Notes on a minibinder for an RNA polymerase sigma factor 70 region 4 type 2 domain-containing protein

Target sequence: MAFDEIRLTKGNVPRIPFSASTGARTTDFGDPGKLSDSLLWNEFKKGDELAFISIYNNYFRMLYDYGCKYASDKELVRDCLQDFFLYLRKNRLGFGDTNSIKFYLLKSFRRRVIEYLKKNRHQFNVKEPDEYALFGVESSIEAVYINKQVKAEQLEKLNKALMTLDRIEQDAIYYFYFKGLSYEQIAEIFNFSHVSSARRVMYRSLRQLRRFFN
Starting binder sequence, the first baseline: SEDEEAEEKADELISKIIELLSTGGPVSELADVFEEIVEVAEKHPGARIEFILQLKALFQRILKDFGGNPDKKELREEALELIAEALEELSRI

The two are predicted to dock like this:
Amino acid sequence: MAFDEIRLTKGNVPRIPFSASTGARTTDFGDPGKLSDSLLWNEFKKGDELAFISIYNNYFRMLYDYGCKYASDKELVRDCLQDFFLYLRKNRLGFGDTNSIKFYLLKSFRRRVIEYLKKNRHQFNVKEPDEYALFGVESSIEAVYINKQVKAEQLEKLNKALMTLDRIEQDAIYYFYFKGLSYEQIAEIFNFSHVSSARRVMYRSLRQLRRFFN
Amino acid sequence: SEDEEAEEKADELISKIIELLSTGGPVSELADVFEEIVEVAEKHPGARIEFILQLKALFQRILKDFGGNPDKKELREEALELIAEALEELSRI
């Protein structure tokens, strides 16, 4: 994976319009997006460059923010993500089918970002995830909005409570509540044999959070 | 059982808020849904944390979507205020 390919093929912000292709961005909460994802993924696998650009635009920010929760070095995260999309583009003929691009990308990128950061740890002062926080403190955009319009003390209390969970519990909350993944998808990400194991992790997580809120 | 029923109700109410935001529905219907969220949480104290999680996720999603659609800015700002009010009400239960 050549350093020059990473720098030369990406550069910056995507150039195609947001949600221009289908309006499928509402799929987090509905069924029509799953069918649209299946079609979009198939076109991407067949070599359609507009399909690839659409996937890139729809998911680049999500994956970048996700990667930044694992590492403080934002350039390293950006490089890892560019490598990931180049890998997707190069190997698309060999991928399996999916009806949820979000799920597929989160599963694939999670493994890749952890490996990439581990490989470069000594060079970029990357912290191992003893104490990583998937949720972190609210983003700068959220902080600006809270200062102006909303006082959400319960959001701060929730963030503190989330830090009491172990890593698998934090991931389960993130995937289910924040990314809208099903328990079946979560079980697959965790490599569980049965969906009931994912439900049990969620139940345990919620019980721990309830203790914090009485 | 009760926890599962409350989880289903939370999903139903959050989905309705998203539908209203997507279609540009009236603020009064949006406010009614948030009132129902508080009422359900009062009847099912074990579900309070699930509502707080769903509202946090919704808050973040609305902020993200504001950057892309200025035509619905006022409705989405009202939704953020209603979320803050609901979170404050939930803290009192």

Every structure and every outcome below is computed, not measured; where these notes speak of binding, they report a model's prediction.

The first mutant is I49W/L53F, both in the binder's helix 3. In the baseline, Ile49 lies against the target's Leu209, Arg210 and Phe213, while Leu53 sits among the target's Leu158, Ile173, Tyr177 and Leu209. The mutant is predicted to bind far worse, and the baseline stays. The model no longer places the binder with confidence, so no new contacts can be read. Both replacements add bulk where the old side chains are already surrounded, so crowding is a plausible cause, but the pair can't be separated.

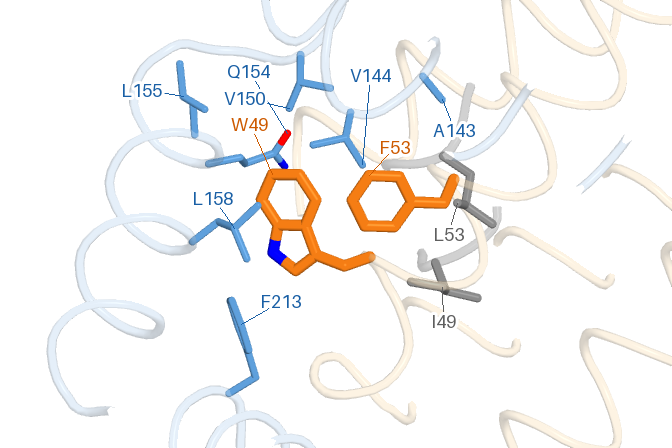
Close-up of I49W and L53F, old side chains gray, new ones orange and target residues blue, among them Leu155, Leu158 and Phe213. The close-ups each come from a single predicted structure, whose polar contacts are dashed; some don't hold up in repeat predictions, and the text doesn't count them.

The next mutant is L53Q alone. It puts a polar amide where binder Leu53 meets the target's Leu158, Ile173, Tyr177 and Leu209. Computed binding goes down sharply, and the baseline is kept. Again there is no trustworthy placement to inspect. With a single replacement, the loss belongs to this position. The likely reason is polarity: glutamine is a poor match for a largely nonpolar pocket.

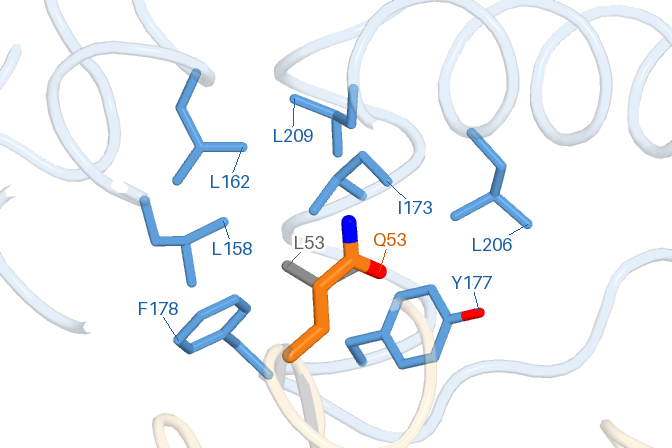
Close-up of L53Q, laid onto the earlier design's pose, with target residues Leu158, Ile173, Tyr177 and Leu209 among those drawn.

R48Y/I52K/R61T changes three helix 3 residues of the binder. Arg48's side chain hydrogen-bonds to the backbone of target Phe213, Ile52 rests against target Leu158 and Phe213, and Arg61 lies on target Phe29. This mutant ranks far lower than the baseline, which stays as it is. The predicted placement is too uncertain to show what the new side chains do. A lysine facing Leu158 and Phe213 would put charge against nonpolar surfaces, which may contribute, but three replacements arrive together and none can be blamed alone.

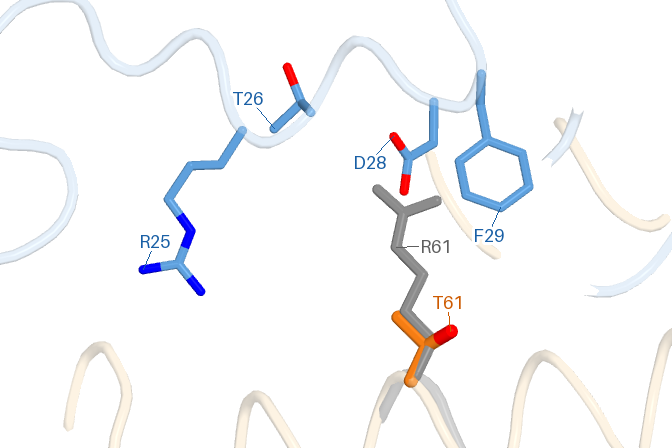
Close-up of R61T, laid onto the earlier design's pose, with target residues Arg25, Thr26, Asp28 and Phe29.

A84L enlarges a small residue on the binder's helix 4. Ala84 only grazes target Val150. The mutant ranks level with the baseline and is not carried forward. Leu84 does reach target Gln149 and Leu155, but the whole pose shifts, and binder Phe59 exchanges target Val150 for Tyr145. The added nonpolar contact is perhaps offset by that rearrangement.

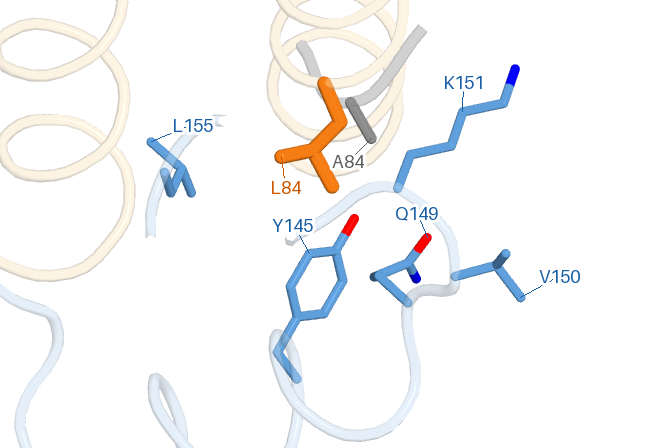
Close-up of A84L, with target residues Tyr145, Gln149, Val150, Lys151 and Leu155.

R61Q/A84L repeats that helix 4 replacement and adds one on helix 3, where the binder's Arg61 covers target Phe29; Ala84 still only grazes Val150. This double mutant is predicted to bind worse, so the baseline holds. Gln61 now touches target Thr27 instead of Phe29, and Leu84 meets Leu155. The pose shifts as well: Arg48 gains a hydrogen bond to target Asn214, Gln60 gains one to the backbone of target Phe135, and Phe59 again trades Val150 for Tyr145. Since A84L alone is neutral, suspicion falls on R61Q, which gives up both a positive charge and the contact with Phe29.

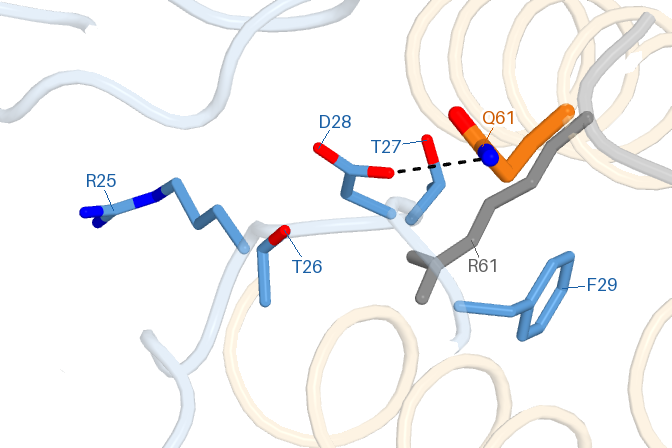
Close-up of R61Q, with target residues Arg25, Thr26, Thr27, Asp28 and Phe29.

I18Y/I49E/D65I spans two helices of the binder. Ile18, on helix 1, rests on target Phe29; Ile49, on helix 3, contacts target Leu209, Arg210 and Phe213; the binder's Asp65, near the end of helix 3, has no lasting contact with the target. The predicted loss is large, and the baseline remains. No reliable pose comes back. Glu49 could in principle suit Arg210, but its charge is ill matched to Leu209 and Phe213; that is one possible cause among three replacements.

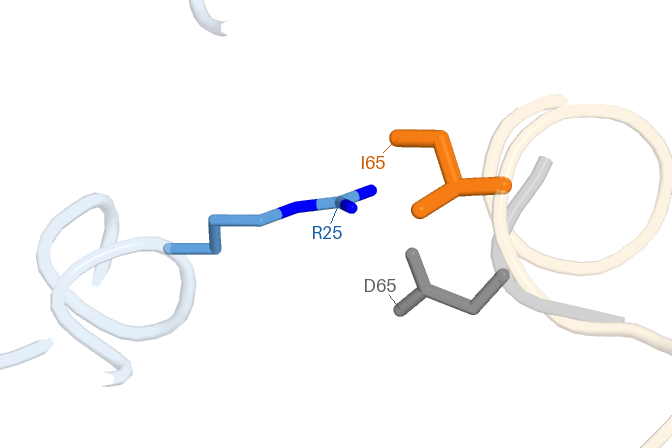
Close-up of D65I, laid onto the earlier design's pose, with target residue Arg25.

R61L/L80M returns to binder Arg61, which lies over target Phe29, and also changes Leu80 on helix 4, which lightly brushes target Val150. The mutant is predicted to bind far more weakly, and the baseline is unchanged. The new contacts can't be judged, because the model is unsure where the binder sits. Leu61 lacks arginine's charge, a possible part of the loss, while leucine to methionine keeps position 80 nonpolar. Still, neither replacement is tested alone here.

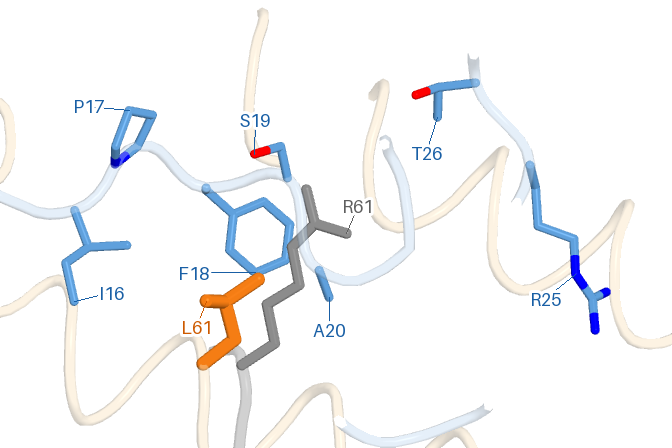
Close-up of R61L, with target residues including Pro17, Phe18, Arg25 and Thr26.

L53F/L80F brings phenylalanine back to position 53, amid target Leu158, Ile173, Tyr177 and Leu209, and places another at position 80, where the binder's leucine has only a slight contact with Val150. Computed binding goes down by a wide margin, and the baseline stays. Once more the binder has no dependable placement. Bulk at the enclosed position 53 is a reasonable suspect, as in I49W/L53F, although L53F has a partner both times.

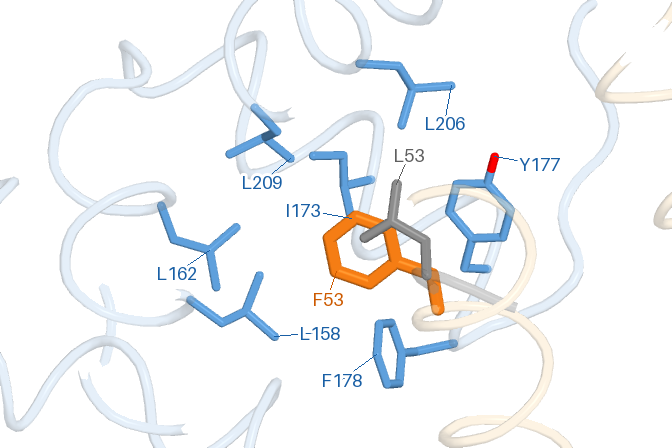
Close-up of L53F, with target residues including Leu158, Ile173, Tyr177 and Leu209.

Q54R is a single replacement on helix 3, where the binder's Gln54 lies against target Tyr177. It is predicted to bind better, and Q54R becomes part of the new baseline. Arg54 keeps the contact with Tyr177. Elsewhere, binder Glu7 reaches target Phe176 and Arg61 hydrogen-bonds to the backbone of target Asp28, while Gly46 loses a backbone hydrogen bond to target Arg210 and Glu88 comes near the like-charged target Glu153. A longer, positively charged side chain can interact well with an aromatic ring, which may explain the gain, though the contact list at position 54 itself doesn't change.

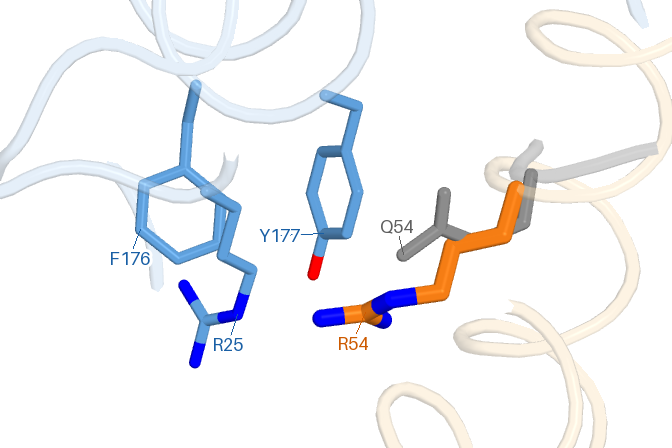
Close-up of Q54R, with target residues Arg25, Phe176 and Tyr177.

R61N/F66Y starts from that baseline. Binder Arg61 now hydrogen-bonds to the backbone of target Asp28 and lies against Asp28 and Phe29; Phe66, in the loop after helix 3, has no steady target contact. The mutant ranks lower, and the baseline is retained. Asn61 only skims target Phe178, and Tyr66 still touches nothing steadily. Gln60 gains a hydrogen bond to the backbone of target Leu134 and a contact with Phe135, but Glu7 loses Phe176; Glu88 is also no longer close to Glu153. Asparagine is shorter than arginine and uncharged, which fits the lost contacts at position 61.

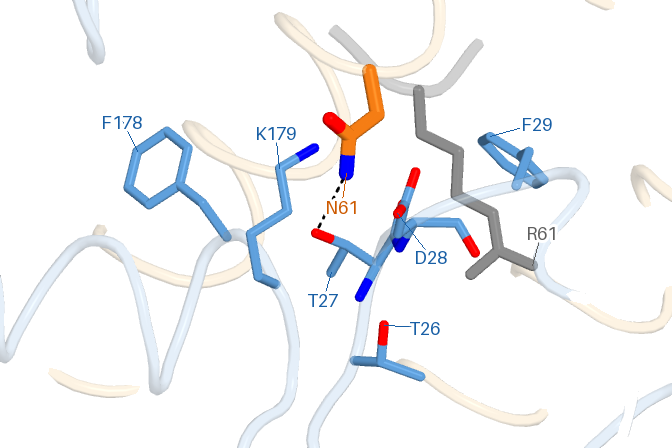
Close-up of R61N, with target residues Thr26, Thr27, Asp28, Phe29, Phe178 and Lys179.

A84L is tried again, now beside Arg54. As before, the binder's Ala84 has only a faint contact with target Val150. There is no real change in predicted binding, and the baseline stands. Leu84 meets target Leu155, and Gln60 gains a hydrogen bond to the backbone of target Gly136, but Glu7 gives up Phe176 and Glu88 moves away from Glu153. One more nonpolar contact at this spot seems to be worth little.

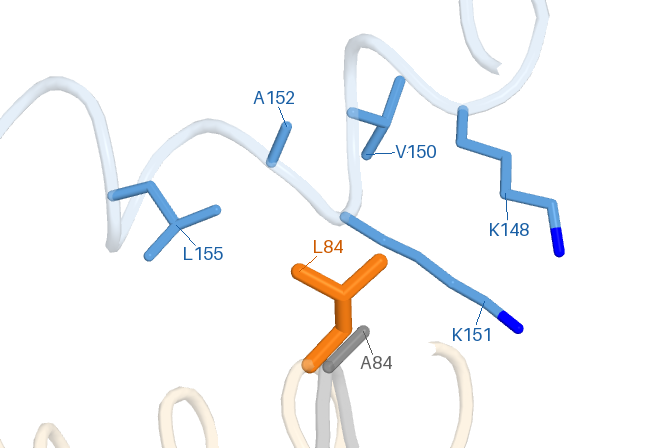
Close-up of A84L, with target residues Lys148, Val150, Lys151, Ala152 and Leu155.

G46F/K64R changes both ends of helix 3. The binder's Gly46 only just reaches target Arg210, while Lys64 forms salt bridges with the target's Asp65 and Glu138. The pair is predicted to bind more tightly, and both replacements enter the baseline. Phe46 now rests on Arg210. Arg64, however, is listed only as near the like-charged target Lys179. Asp3 gains Tyr203, Glu7 gains Tyr183 and Ile49 regains Phe213, while Lys56 and Leu87 lose Leu155, and Glu88 no longer sits near Glu153. The larger surface of Phe46 may help, but the two replacements are never separated.

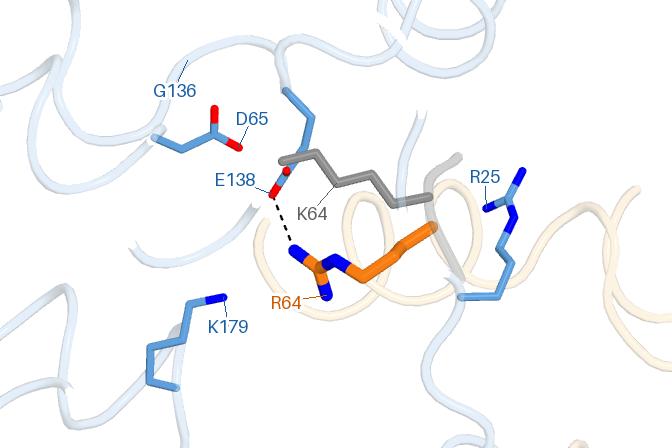
Close-up of K64R, with target residues Arg25, Asp65, Gly136, Glu138 and Lys179.

K56Y/E88K works on helices 3 and 4. The binder's Lys56 hydrogen-bonds to the backbone of target Phe135 and to Asn159, and lies along Phe135, Leu158 and Phe178; Glu88 touches target Gln154. This mutant comes out about even with the baseline, which is kept. Tyr56 loses those hydrogen bonds but contacts Leu155, Leu158 and Phe178. Lys88 comes close to target Lys151. With the pose shifted, Phe59 meets Gln149, and Arg64 contacts Glu138 and forms a salt bridge with Glu142; Gln60 loses its hydrogen bond to the backbone of Gly136. The like charges at Lys88 and Lys151 may cancel some benefit from the aromatic ring.

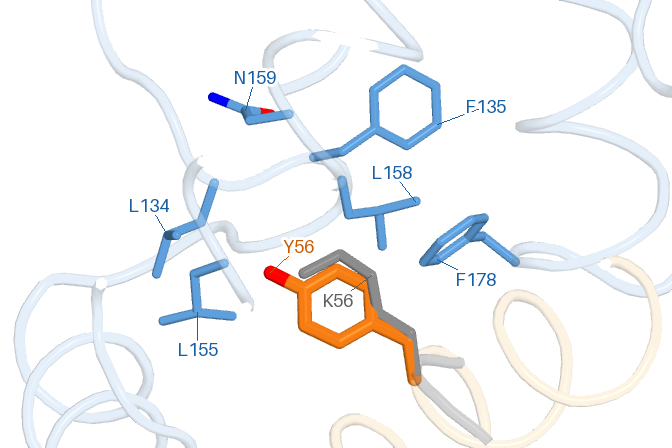
Close-up of K56Y, with target residues Leu134, Phe135, Leu155, Leu158, Asn159 and Phe178.

K56Y/E81K/S91M keeps the tyrosine idea but leaves binder Glu88 alone. Lys56 has the same contacts as just described, Glu81 on helix 4 has no steady one, and Ser91, near the end of helix 4, just skims target Gln154, Lys157 and Phe213. This mutant ranks higher, and all three replacements join the baseline. Tyr56 again meets Leu155, Leu158 and Phe178, Met91 settles against Gln154 and Phe213, and Lys81 still touches nothing steadily. Phe59 gains Gln149 and Arg64 gains Glu138 and Glu142, while Gln60 loses its bond to Gly136. More nonpolar surface at 56 and 91 is a likely reason, but the shares can't be divided.

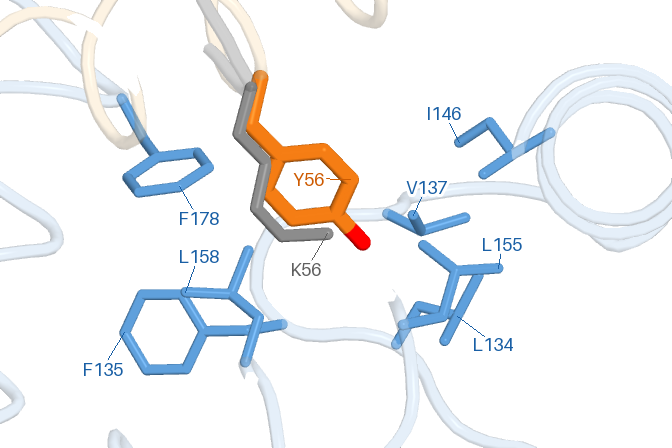
Close-up of K56Y, with target residues Leu134, Phe135, Val137, Ile146, Leu155, Leu158 and Phe178.

K72Y alters a loop residue of the binder whose lysine has only a slight contact with target Phe29. The result is on a par with the baseline, which is not updated. Tyr72 makes no steady contact, and the backbone hydrogen bond from binder Glu88 to target Gln154 disappears. A position this far out of the interface probably has little to offer.

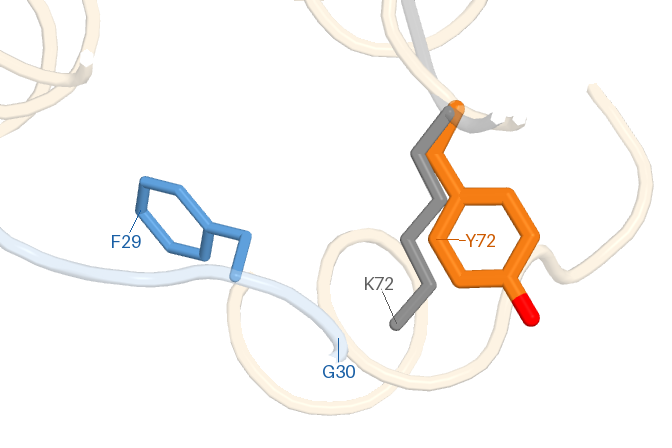
Close-up of K72Y, with target residues Phe29 and Gly30.

E7I/A57L pairs helix 1 with helix 3. The binder's Glu7 lies against target Phe176 and Tyr183 and hydrogen-bonds to Tyr183 and Tyr203; Ala57 sits on target Phe178. A large predicted loss follows, and the baseline stays. Ile7 contacts Tyr203 and Leu206, and Leu57 spreads over Phe135, Tyr177 and Phe178. But the pose shifts: Asp3 loses its salt bridge with Arg210, Ile49 loses Leu206 and Phe59 loses Tyr145, while Phe46 gains Leu206. Isoleucine can't replace Glu7's hydrogen bonds, a likely part of the loss, though A57L may share the blame.

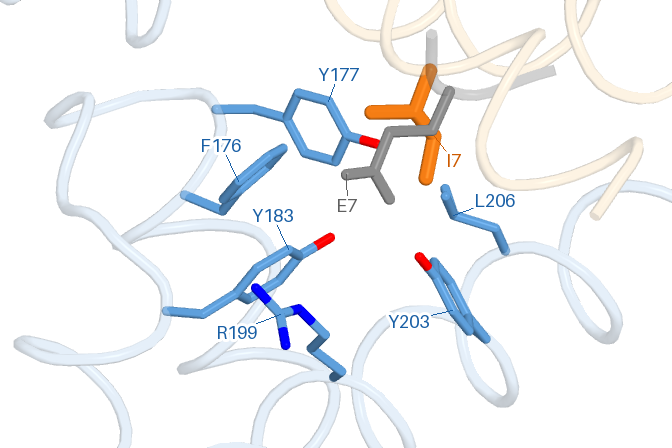
Close-up of E7I, with target residues Phe176, Tyr177, Tyr183, Arg199, Tyr203 and Leu206.

The best design overall is therefore the start plus G46F, Q54R, K56Y, K64R, E81K and S91M, and it is predicted to bind far better than the start.
Final binder sequence: SEDEEAEEKADELISKIIELLSTGGPVSELADVFEEIVEVAEKHPFARIEFILRLYALFQRILRDFGGNPDKKELREEALKLIAEALEELMRI

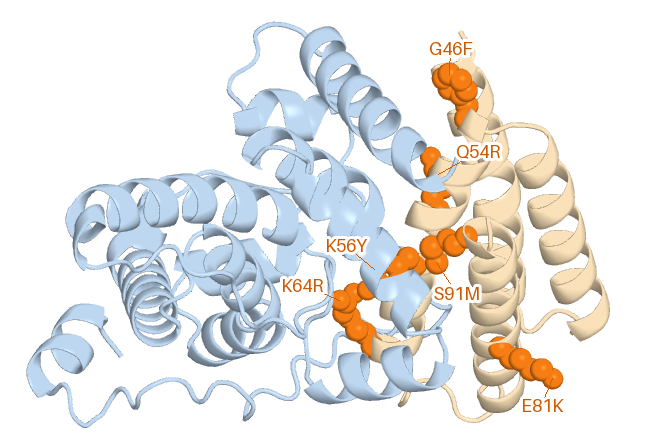
The whole final complex, target pale blue and binder pale orange, with the side chains that differ from the start as orange spheres.

The predictions favor a binder whose helix 3 carries most of the interface. Position 53 wants a nonpolar side chain of leucine's size among Leu158, Ile173, Tyr177 and Leu209: glutamine fails there alone, and phenylalanine fails in both pairs that contain it. Ile49 and Ile52 are best left nonpolar, although their replacements were only tried in company. Position 54 favors arginine beside Tyr177. Position 61 also favors arginine, near Asp28 and Phe29; threonine, glutamine, leucine and asparagine all appear in weaker mutants, each with a partner. Tyrosine at 56 and methionine at 91 suit the nonpolar surface around Leu155, Leu158, Phe178 and Phe213, and phenylalanine at 46 suits Arg210, though each comes only in combination. At 64, a positive charge can pair with Glu138 and Glu142. On helix 1, an acidic residue at 7 looks worth keeping for Tyr183 and Tyr203. What to avoid is polarity or extra bulk at 53 and, more tentatively, charge at 49 or 52 and a positive residue at 88, close to Lys151. Positions 84 and 72 offer little either way.